The target is SecB, a chaperone from Enterobacteriaceae that keeps proteins unfolded for export. The site considered here combines stretches of beta strand with neighbouring helices and loops.

Target sequence: MHLKLKDNKVDELLITKTQEETELVNRINFTYSSHPVAECDTDFFVKFDFTLTSDRGFKFKLLHDFIFECDEPLDESFWKGSFHKINAPAIAYPYLRAFVSTVLLNAGLESVTLPSINFVEMAKKMDSESEN

The starting design is a 75-residue minibinder: QTIILTPGELEKTISGGLIRLKGPMSYVIIPDPDDTSPYEPEVLSASVEIIIDEKTKQVLETTVNLEPRRKLKPQ

Co-folded model of the target and the binder:
């Protein structure tokens, strides 16, 4: 099974000034979810709900969809598997990073270097039941 | 330079129907091969908290805190 990043679309983008004077670090909040594409049995999308709270007094909120195409129809075994939970978000996140950096630059806001995240290791930590 | 954050040992707490996994992020810095500057910033540090619904096991939120940038004094 091969996944191809087919497209991406911004669903919501909001930048606001904040007066949260106690923010001492840059903070990234995110979650993501996978969804089938209506009337297309080879496509799915990953939606990131991403927020950057900058220690420079702004908040950047982004809902960003990443559309993937698979080389075979998506069935129950796909949805029970890890491709949509790990591989797809790992492929999408660098594009989200680049987009955020580009918007900050063009908005005249102080850029925050967003790190890459190891989604495989994140998933492993969640599956291990936190050292039970 | 490229920084890849990997979760380290996470501490688990359960409260209010939530599982909270919290701990440091370890990192790998992939240097630019031509970067020989005598003044480099200190290694970045970060932490993560993952909030999971105890019943459904769904991840509700992931928070990554990046340590504030600090200007290091030249030697």
């Amino acid at each position: 099974m091969h996944l191809k990043l087919k497209d991406n679309k911004v669903d919501e983008l909001l930048i606001t000034k904040t007066q949260e004077e106690t923010e001492l670090v840059n903070r990234i909040n995110f979650t993501y979810s996978s969804h089938p594409v209506a009337e297309c049995d080879t496509d799915f999308f990953v939606k990131f709900d991403f927020t950057l709270t900058s220690d420079r007094g702004f908040k950047f909120k982004l809902l960003h969809d990443f559309i993937f195409e698979c080389d075979e129809p998506l069935d129950e075994s796909f949805w029970k598997g890890s491709f949509h939970k790990i591989n797809a978000p790992a492929i999408a996140y660098p594009y989200l990073r680049a987009f955020v950096s580009t918007v900050l630059l063009n908005a005249g806001l102080e850029s925050v270097t967003l790190p890459s995240i190891n989604f495989v290791e994140m998933a492993k930590k969640m599956d291990s039941e936190s050292e039970n | 330079q490229t920084i890849i954050l990997t979760p380290g040992e996470l501490e688990k707490t359960i409260s209010g129907g939530l599982i909270r996994l919290k701990g440091p992020m370890s990192y790998v810095i992939i240097p630019d091969p031509d970067d020989t500057s005598p003044y480099e910033p200190e290694v970045l540090s970060a932490s993560v908290e993952i909030i999971i619904d105890e019943k459904t096991k769904q991840v509700l939120e992931t928070t990554v805190n990046l340590e504030p940038r600090r200007k290091l004094k030249p030697q």

All structures and outcomes here are computed by a model that judges predicted interfaces, and none is measured. Each variant makes one or more swaps in the baseline, meaning the best binder so far. At the outset, the model cannot place the binder on SecB reliably.

## Variant 1

What happens with P7V, T62V and V64I, which put branched hydrophobic side chains at three strand positions with no established contacts? The variant underperforms the baseline in silico and is dropped. Its placement is still uncertain, so contacts cannot explain the result.

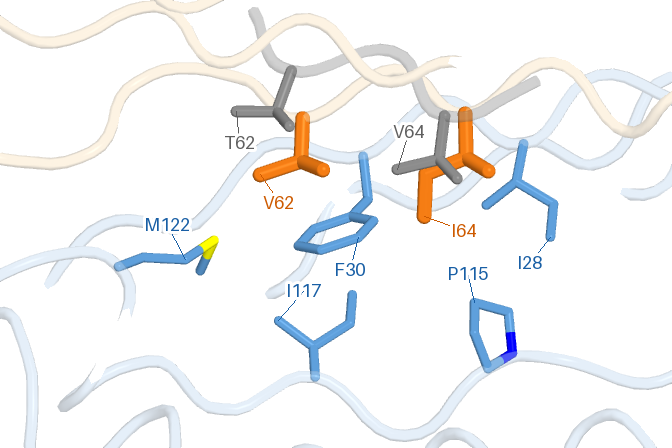
T62V and V64I, with old side chains gray, new ones orange, and target Ile28, Phe30, Pro115, Ile117 and Met122 blue. The close-ups each come from a single predicted structure, whose polar contacts are dashed; the text goes by what most predictions agree on, which may be fewer bonds.

## Variant 2

How do the polar swaps P7N, V64H and N65E fare, again at strand positions without known partners? By the model, this variant is less likely to bind. No dependable pose emerges, and the three effects cannot be separated.

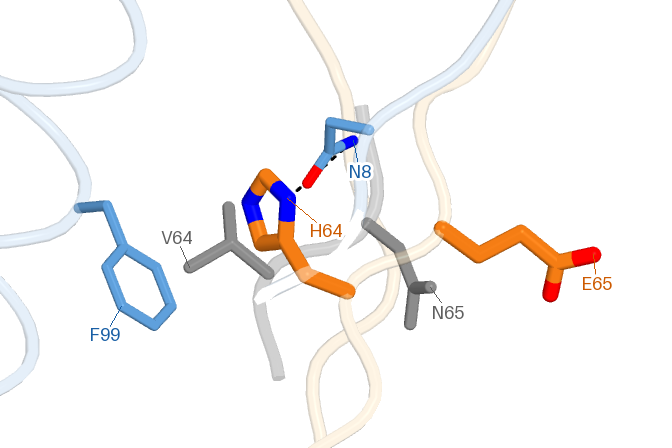
V64H and N65E near target Asn8 and Phe99, with the old binder overlaid on the new pose.

## Variant 3

What if L5Q, L10V and L60R replace three binder leucines whose contacts are unknown? The result underperforms in silico. It has no settled position on SecB either. Losing hydrophobic bulk could matter to the fold or the interface, but that is conjecture.

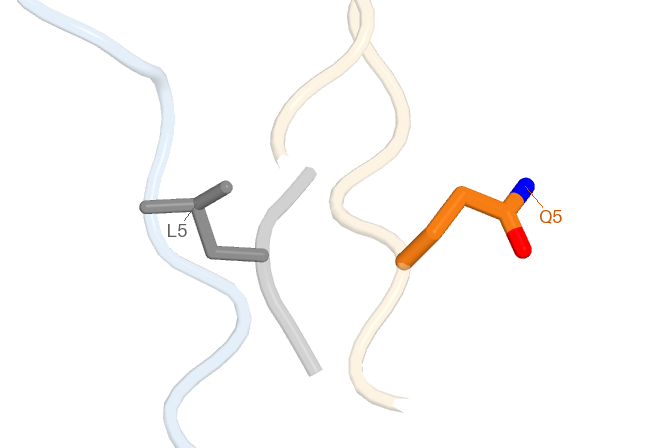
L5Q, with the old binder overlaid on the new pose and no target residue nearby.

## Variant 4

What does P7F do alone, putting an aromatic ring in place of a first-strand proline with no assigned partner? It makes binding less likely, by the model. Placement stays unreliable, leaving no structural explanation.

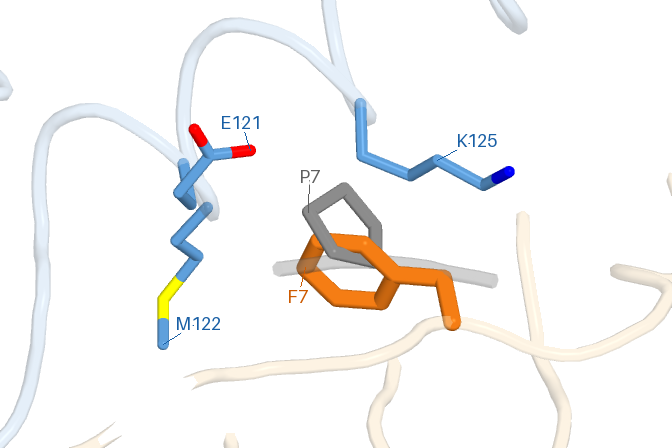
P7F near target Glu121, Met122 and Lys125, with the old binder overlaid on the new pose.

## Variant 5

Does N65Q matter, lengthening a fifth-strand amide whose contacts are undetermined? The variant performs about level with the baseline in silico and is not kept. The chemistry changes little, and the pose remains unresolved.

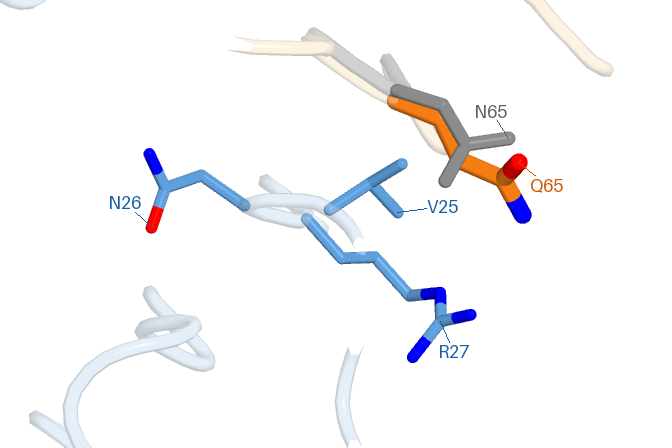
N65Q near target Val25, Asn26 and Arg27.

## Variant 6

What follows from Q1G, which removes the side chain of the binder's first residue, also without known contacts? This variant outperforms the baseline by a large margin in silico and replaces it. The model now places the binder confidently, although Gly1 makes no lasting target contact. The effect is presumably indirect, perhaps through a smaller, more flexible chain end.

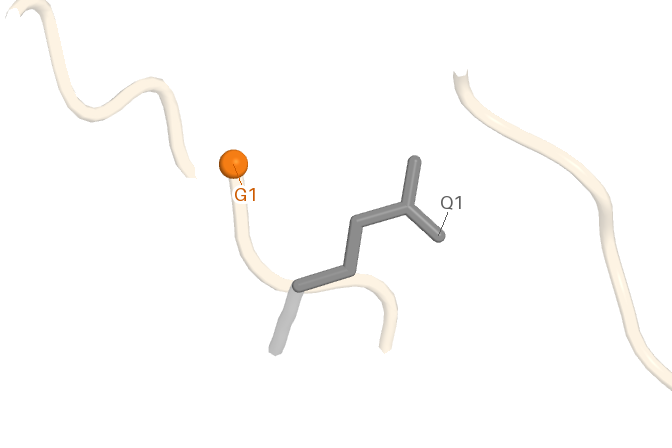
Q1G, with the old binder overlaid on the new pose and no target residue nearby.

## Variant 7

Binder Thr62, in the fifth strand, pairs its backbone with target Tyr32 and rests against that residue and Met122. How does the longer side chain of T62M fare? It is far less likely to bind, by the model.

Met62 keeps those contacts, but binder Ile4 loses target Ser116, Ile117 and Asn118, while binder Ile3 picks up target Pro115 and Ser116. The extra bulk may disturb how the first strand sits.

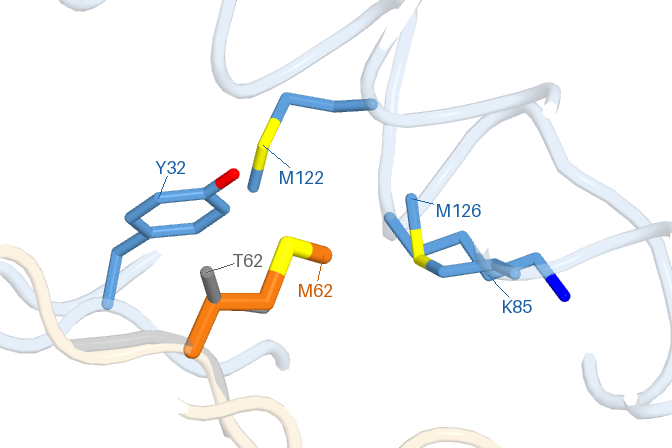
T62M among target Tyr32, Lys85, Met122 and Met126.

## Variant 8

Binder Tyr27, in the third strand, leans on target Pro115. What happens when Y27F removes its hydroxyl? The variant underperforms heavily in silico. Phe27 has no stable target contact, the pose shifts, and binder Glu42 leaves target Thr113 and Pro115. The hydroxyl may help hold this region in place.

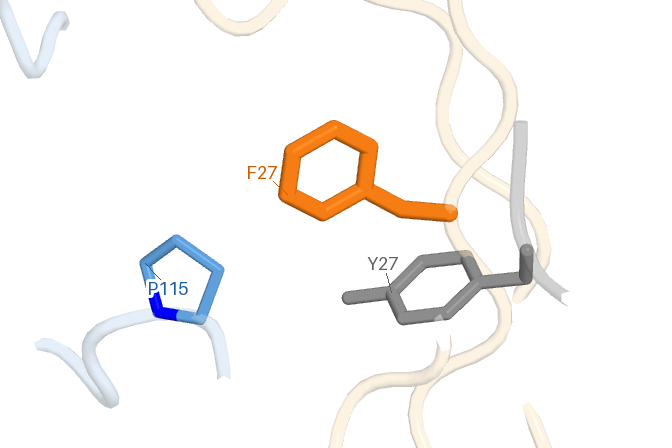
Y27F beside target Pro115.

## Variant 9

Binder Lys12, in the second strand, forms a salt bridge with target Glu129. What does K12P do? Binding becomes far less likely, by the model, and the binder can no longer be placed reliably. Proline removes both the positive charge and a backbone hydrogen-bond donor, so it may damage the strand as well as the ion pair.

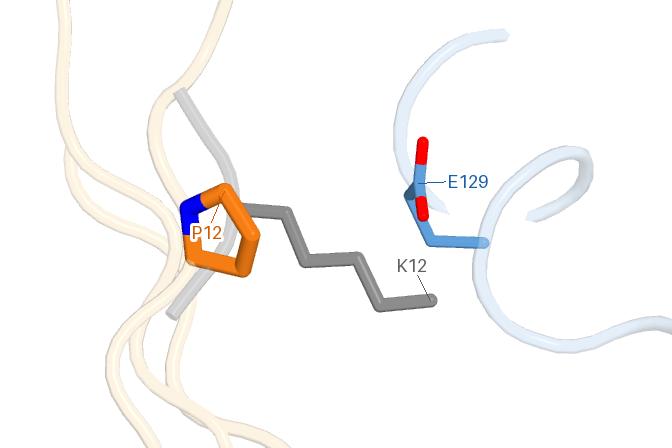
K12P near target Glu129, with the variant overlaid on the earlier pose.

## Variant 10

Binder Val59 sits in a loop against target Met126. How does V59E, which adds a negative charge, compare? It outperforms in silico and becomes the baseline. Glu59 retains the methionine contact, hydrogen-bonds to target His84 and forms a salt bridge with target Lys85. The longer, acidic side chain probably helps by reaching polar partners that valine cannot use.

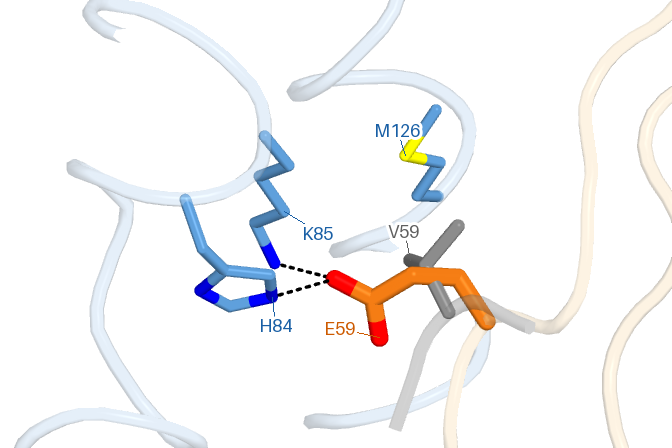
V59E with target His84, Lys85 and Met126.

## Variant 11

Binder Asn65 only grazes target Ile28 and Asn29. What if N65D turns its amide into an acid? The model rates this variant far less likely to bind.

Asp65 gains a salt bridge to target Arg27, but binder Ile4, Met25 and Tyr27 lose their respective contacts with target Ile117, Met122 and Pro115. The lost packing may outweigh the new charge pair in this setting.

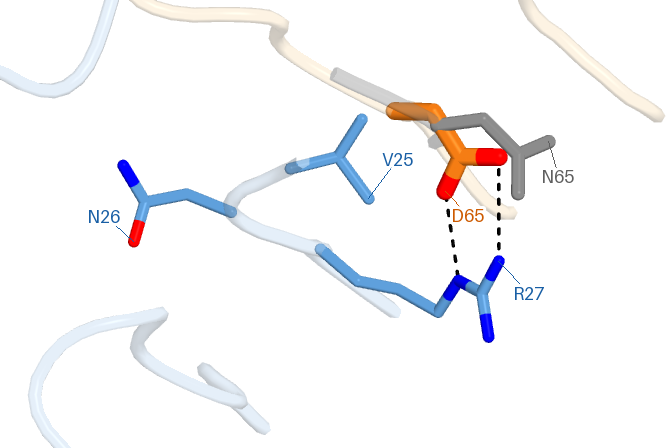
N65D near target Val25, Asn26 and Arg27, with the old binder overlaid on the new pose.

## Variant 12

Binder Thr62 still meets target Tyr32 and Met122. What comes of T62V, which trades its hydroxyl for a methyl group? The variant underperforms in silico.

Val62 keeps the same partners, and new polar contacts appear elsewhere. However, the three packing contacts lost with N65D disappear again, suggesting that the cost lies in the wider interface.

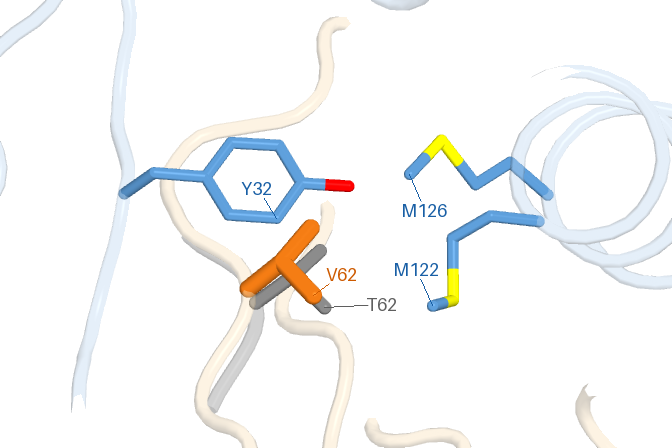
T62V beside target Tyr32, Met122 and Met126.

## Variant 13

Binder Glu67, in the fifth strand, lightly brushes target Val25 and Asn26. What does shortening it with E67D do? In silico, it underperforms by a wide margin.

Asp67 pairs with target Arg27, while binder Ile4 loses target Ile117 and Asn118, and binder Tyr27 loses target Pro115. Again, a new salt bridge seems not to repay lost packing.

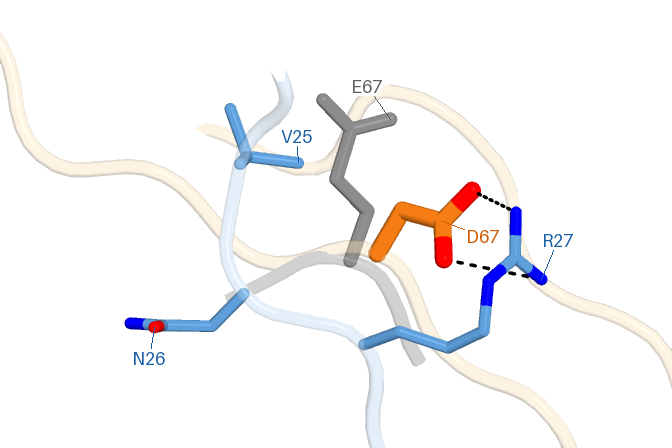
E67D near target Val25, Asn26 and Arg27.

## Variant 14

Binder Pro68 lies against target Asn26, Arg27 and Ile28. What happens when P68T accompanies T62V, beside target Tyr32 and Met122, and N65D, near target Ile28 and Asn29? The combination is more likely to bind, by the model, and all three swaps enter the baseline.

Thr68 makes a backbone hydrogen bond with target Asn26, Asp65 engages target Arg27 and Asn29, and Val62 keeps its partners. Binder Thr2 gains hydrogen bonds to target Leu114 and Ser116, although binder Ile4 loses packing.

Unlike proline, threonine has a backbone NH, which may let strand pairing extend and accommodate two swaps that each underperform alone. P68T is not tested separately, so the credit belongs to the combination.

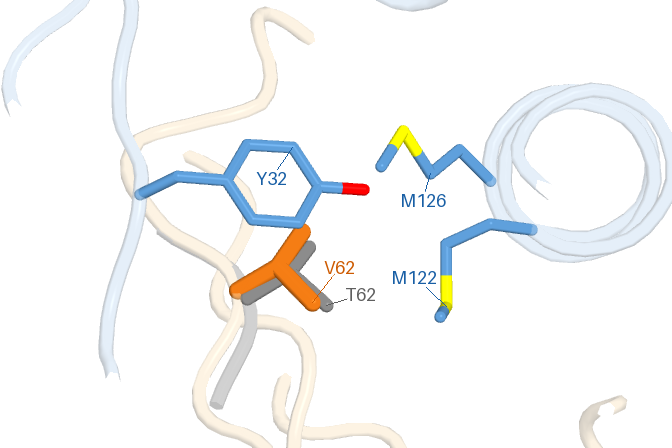
T62V, one of the three swaps, with target Tyr32, Met122 and Met126.

## Variant 15

Binder Ile50, in the fourth strand, touches target Met122 and Met126. What is the effect of trimming it with I50A? Predicted binding is about unchanged, and the baseline stays.

Ala50 reaches only target Met126, and binder Thr2 loses its hydrogen bonds. New packing of binder Leu10 against target Met126 and Glu129 may compensate.

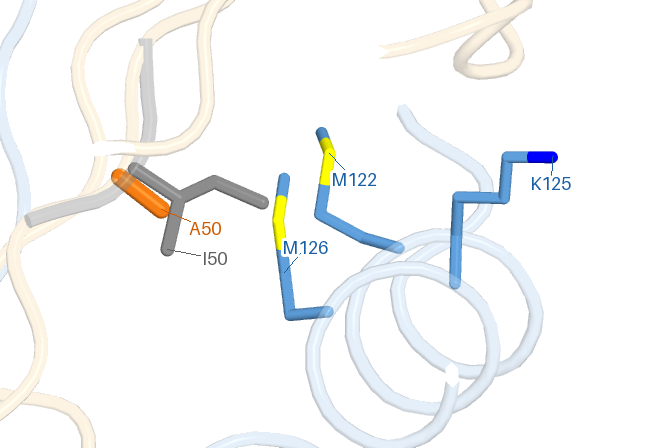
I50A near target Met122, Lys125 and Met126.

## Variant 16

Binder Ile4 skims target Ser116, binder Leu5 nestles against target Pro115 and Ile117, and binder Leu10 meets target Lys125. How do I4S, L5F and L10V fare together? They underperform in silico.

Phe5 keeps the backbone bonds to target Ser116 and Asn118 but loses Ile117. Ser4 stays marginal, Val10 adds target Glu129, and binder Thr2 loses its hydrogen bonds. The ring may fit less well than leucine, but no single swap can be blamed.

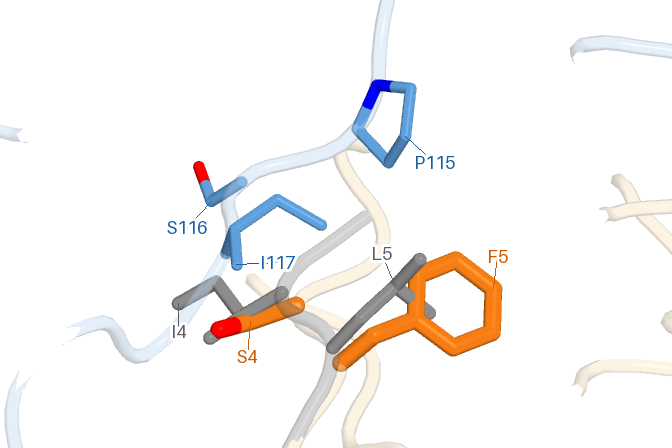
L5F and I4S beside target Pro115, Ser116 and Ile117.

## Variant 17

Does L10I matter, moving the branch point of the loop side chain that touches target Lys125? By the model, binding is about equally likely, so the baseline stands. Ile10 keeps that contact, and similar size and hydrophobicity probably explain the tolerance.

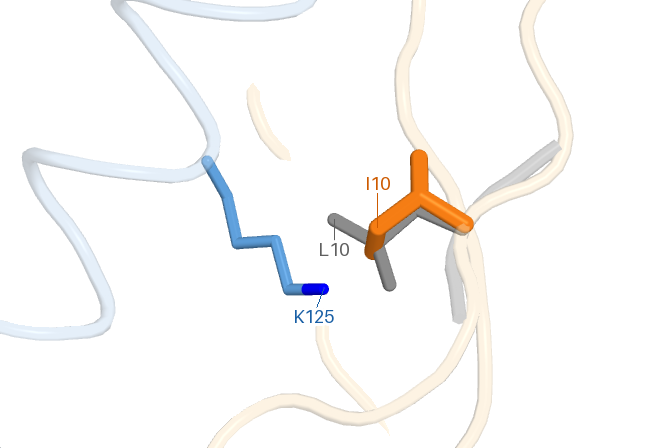
L10I beside target Lys125.

## Variant 18

Binder Leu44, in the fourth strand, contacts target Val25. What happens when L44V shortens it? The variant roughly matches the baseline in silico and is not adopted. Val44 has no consistent target partner, which suggests that this contact contributes little.

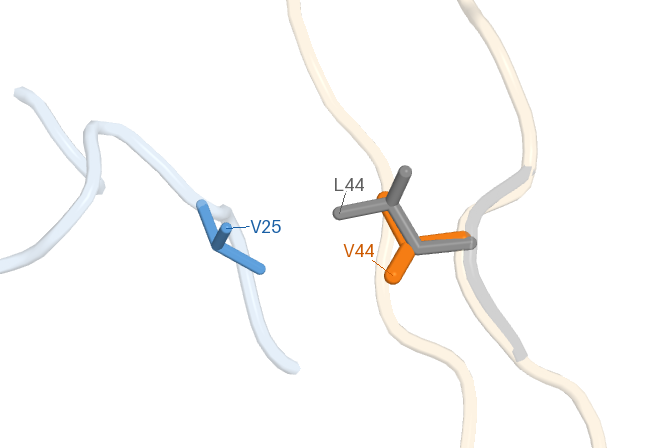
L44V near target Val25.

## Variant 19

Binder Thr2 hydrogen-bonds to target Leu114 and Ser116, binder Thr6 touches target Asn118 and Glu121, and binder Leu66 lies against target Ile28 and Pro115. What do T2P, T6Q and L66M do together? They make little difference in silico and are not carried forward.

Pro2 loses the hydrogen bonds, while Gln6 gains one to target Asn118. Met66 keeps its backbone bond to target Ile28, but its packing is limited to target Pro115. Gains and losses may cancel.

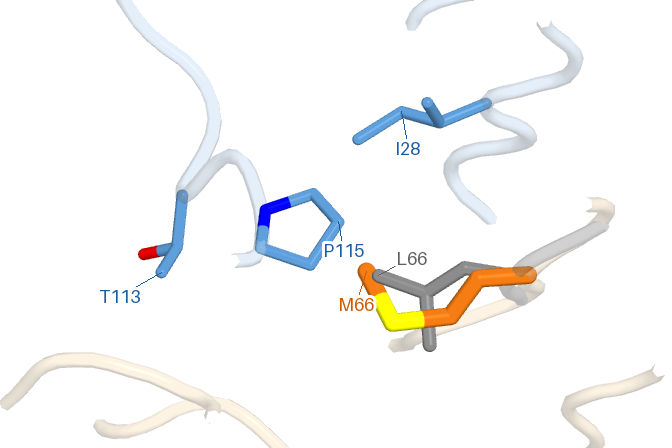
L66M with target Ile28, Thr113 and Pro115.

## The resulting design

The best design is variant 14, which carries Q1G, V59E, T62V, N65D and P68T and far outperforms the start in silico.

Its sequence is: GTIILTPGELEKTISGGLIRLKGPMSYVIIPDPDDTSPYEPEVLSASVEIIIDEKTKQELEVTVDLETRRKLKPQ

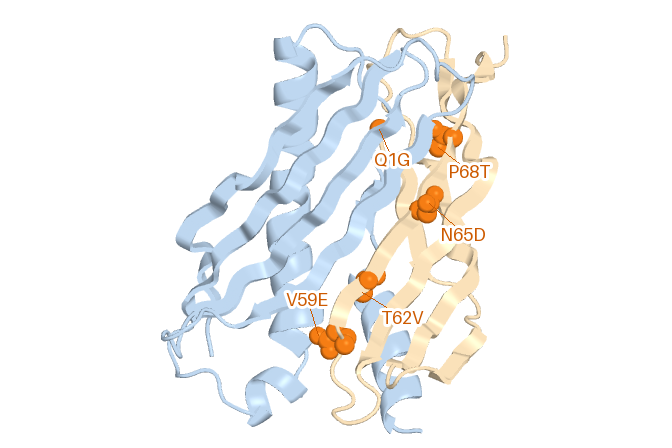
The whole final complex, with SecB pale blue, the binder pale orange and side chains that differ from the start as orange spheres.

What does SecB want from a binder? The predictions favor backbone pairing along two target strands. Binder residues 62, 64, 66 and 68 pair with target Tyr32, Phe30, Ile28 and Asn26, while binder Ile3 and Leu5 pair with the target's Ser116 to Asn118 stretch. Medium-sized hydrophobic side chains, at binder Leu5, Val62, Val64 and Leu66, cover the nonpolar surface along those strands. Binder Pro7 rests on the adjoining helix.

Around this core, the model favors an acid at binder position 59 near target His84 and Lys85, lysine at binder position 12 facing target Glu129, and glycine at the start of the chain. Binder Val62 and Asp65 are favored only in the combination with Thr68. Binder positions 10, 44 and 50 tolerate the similar or smaller hydrophobic residues tried singly.

The predictions argue against proline at binder position 12, methionine at 62, aspartate at 67 and removing the hydroxyl of binder Tyr27. They also disfavor gaining a salt bridge to target Arg27 when packing is lost elsewhere and strand pairing does not extend to target Asn26.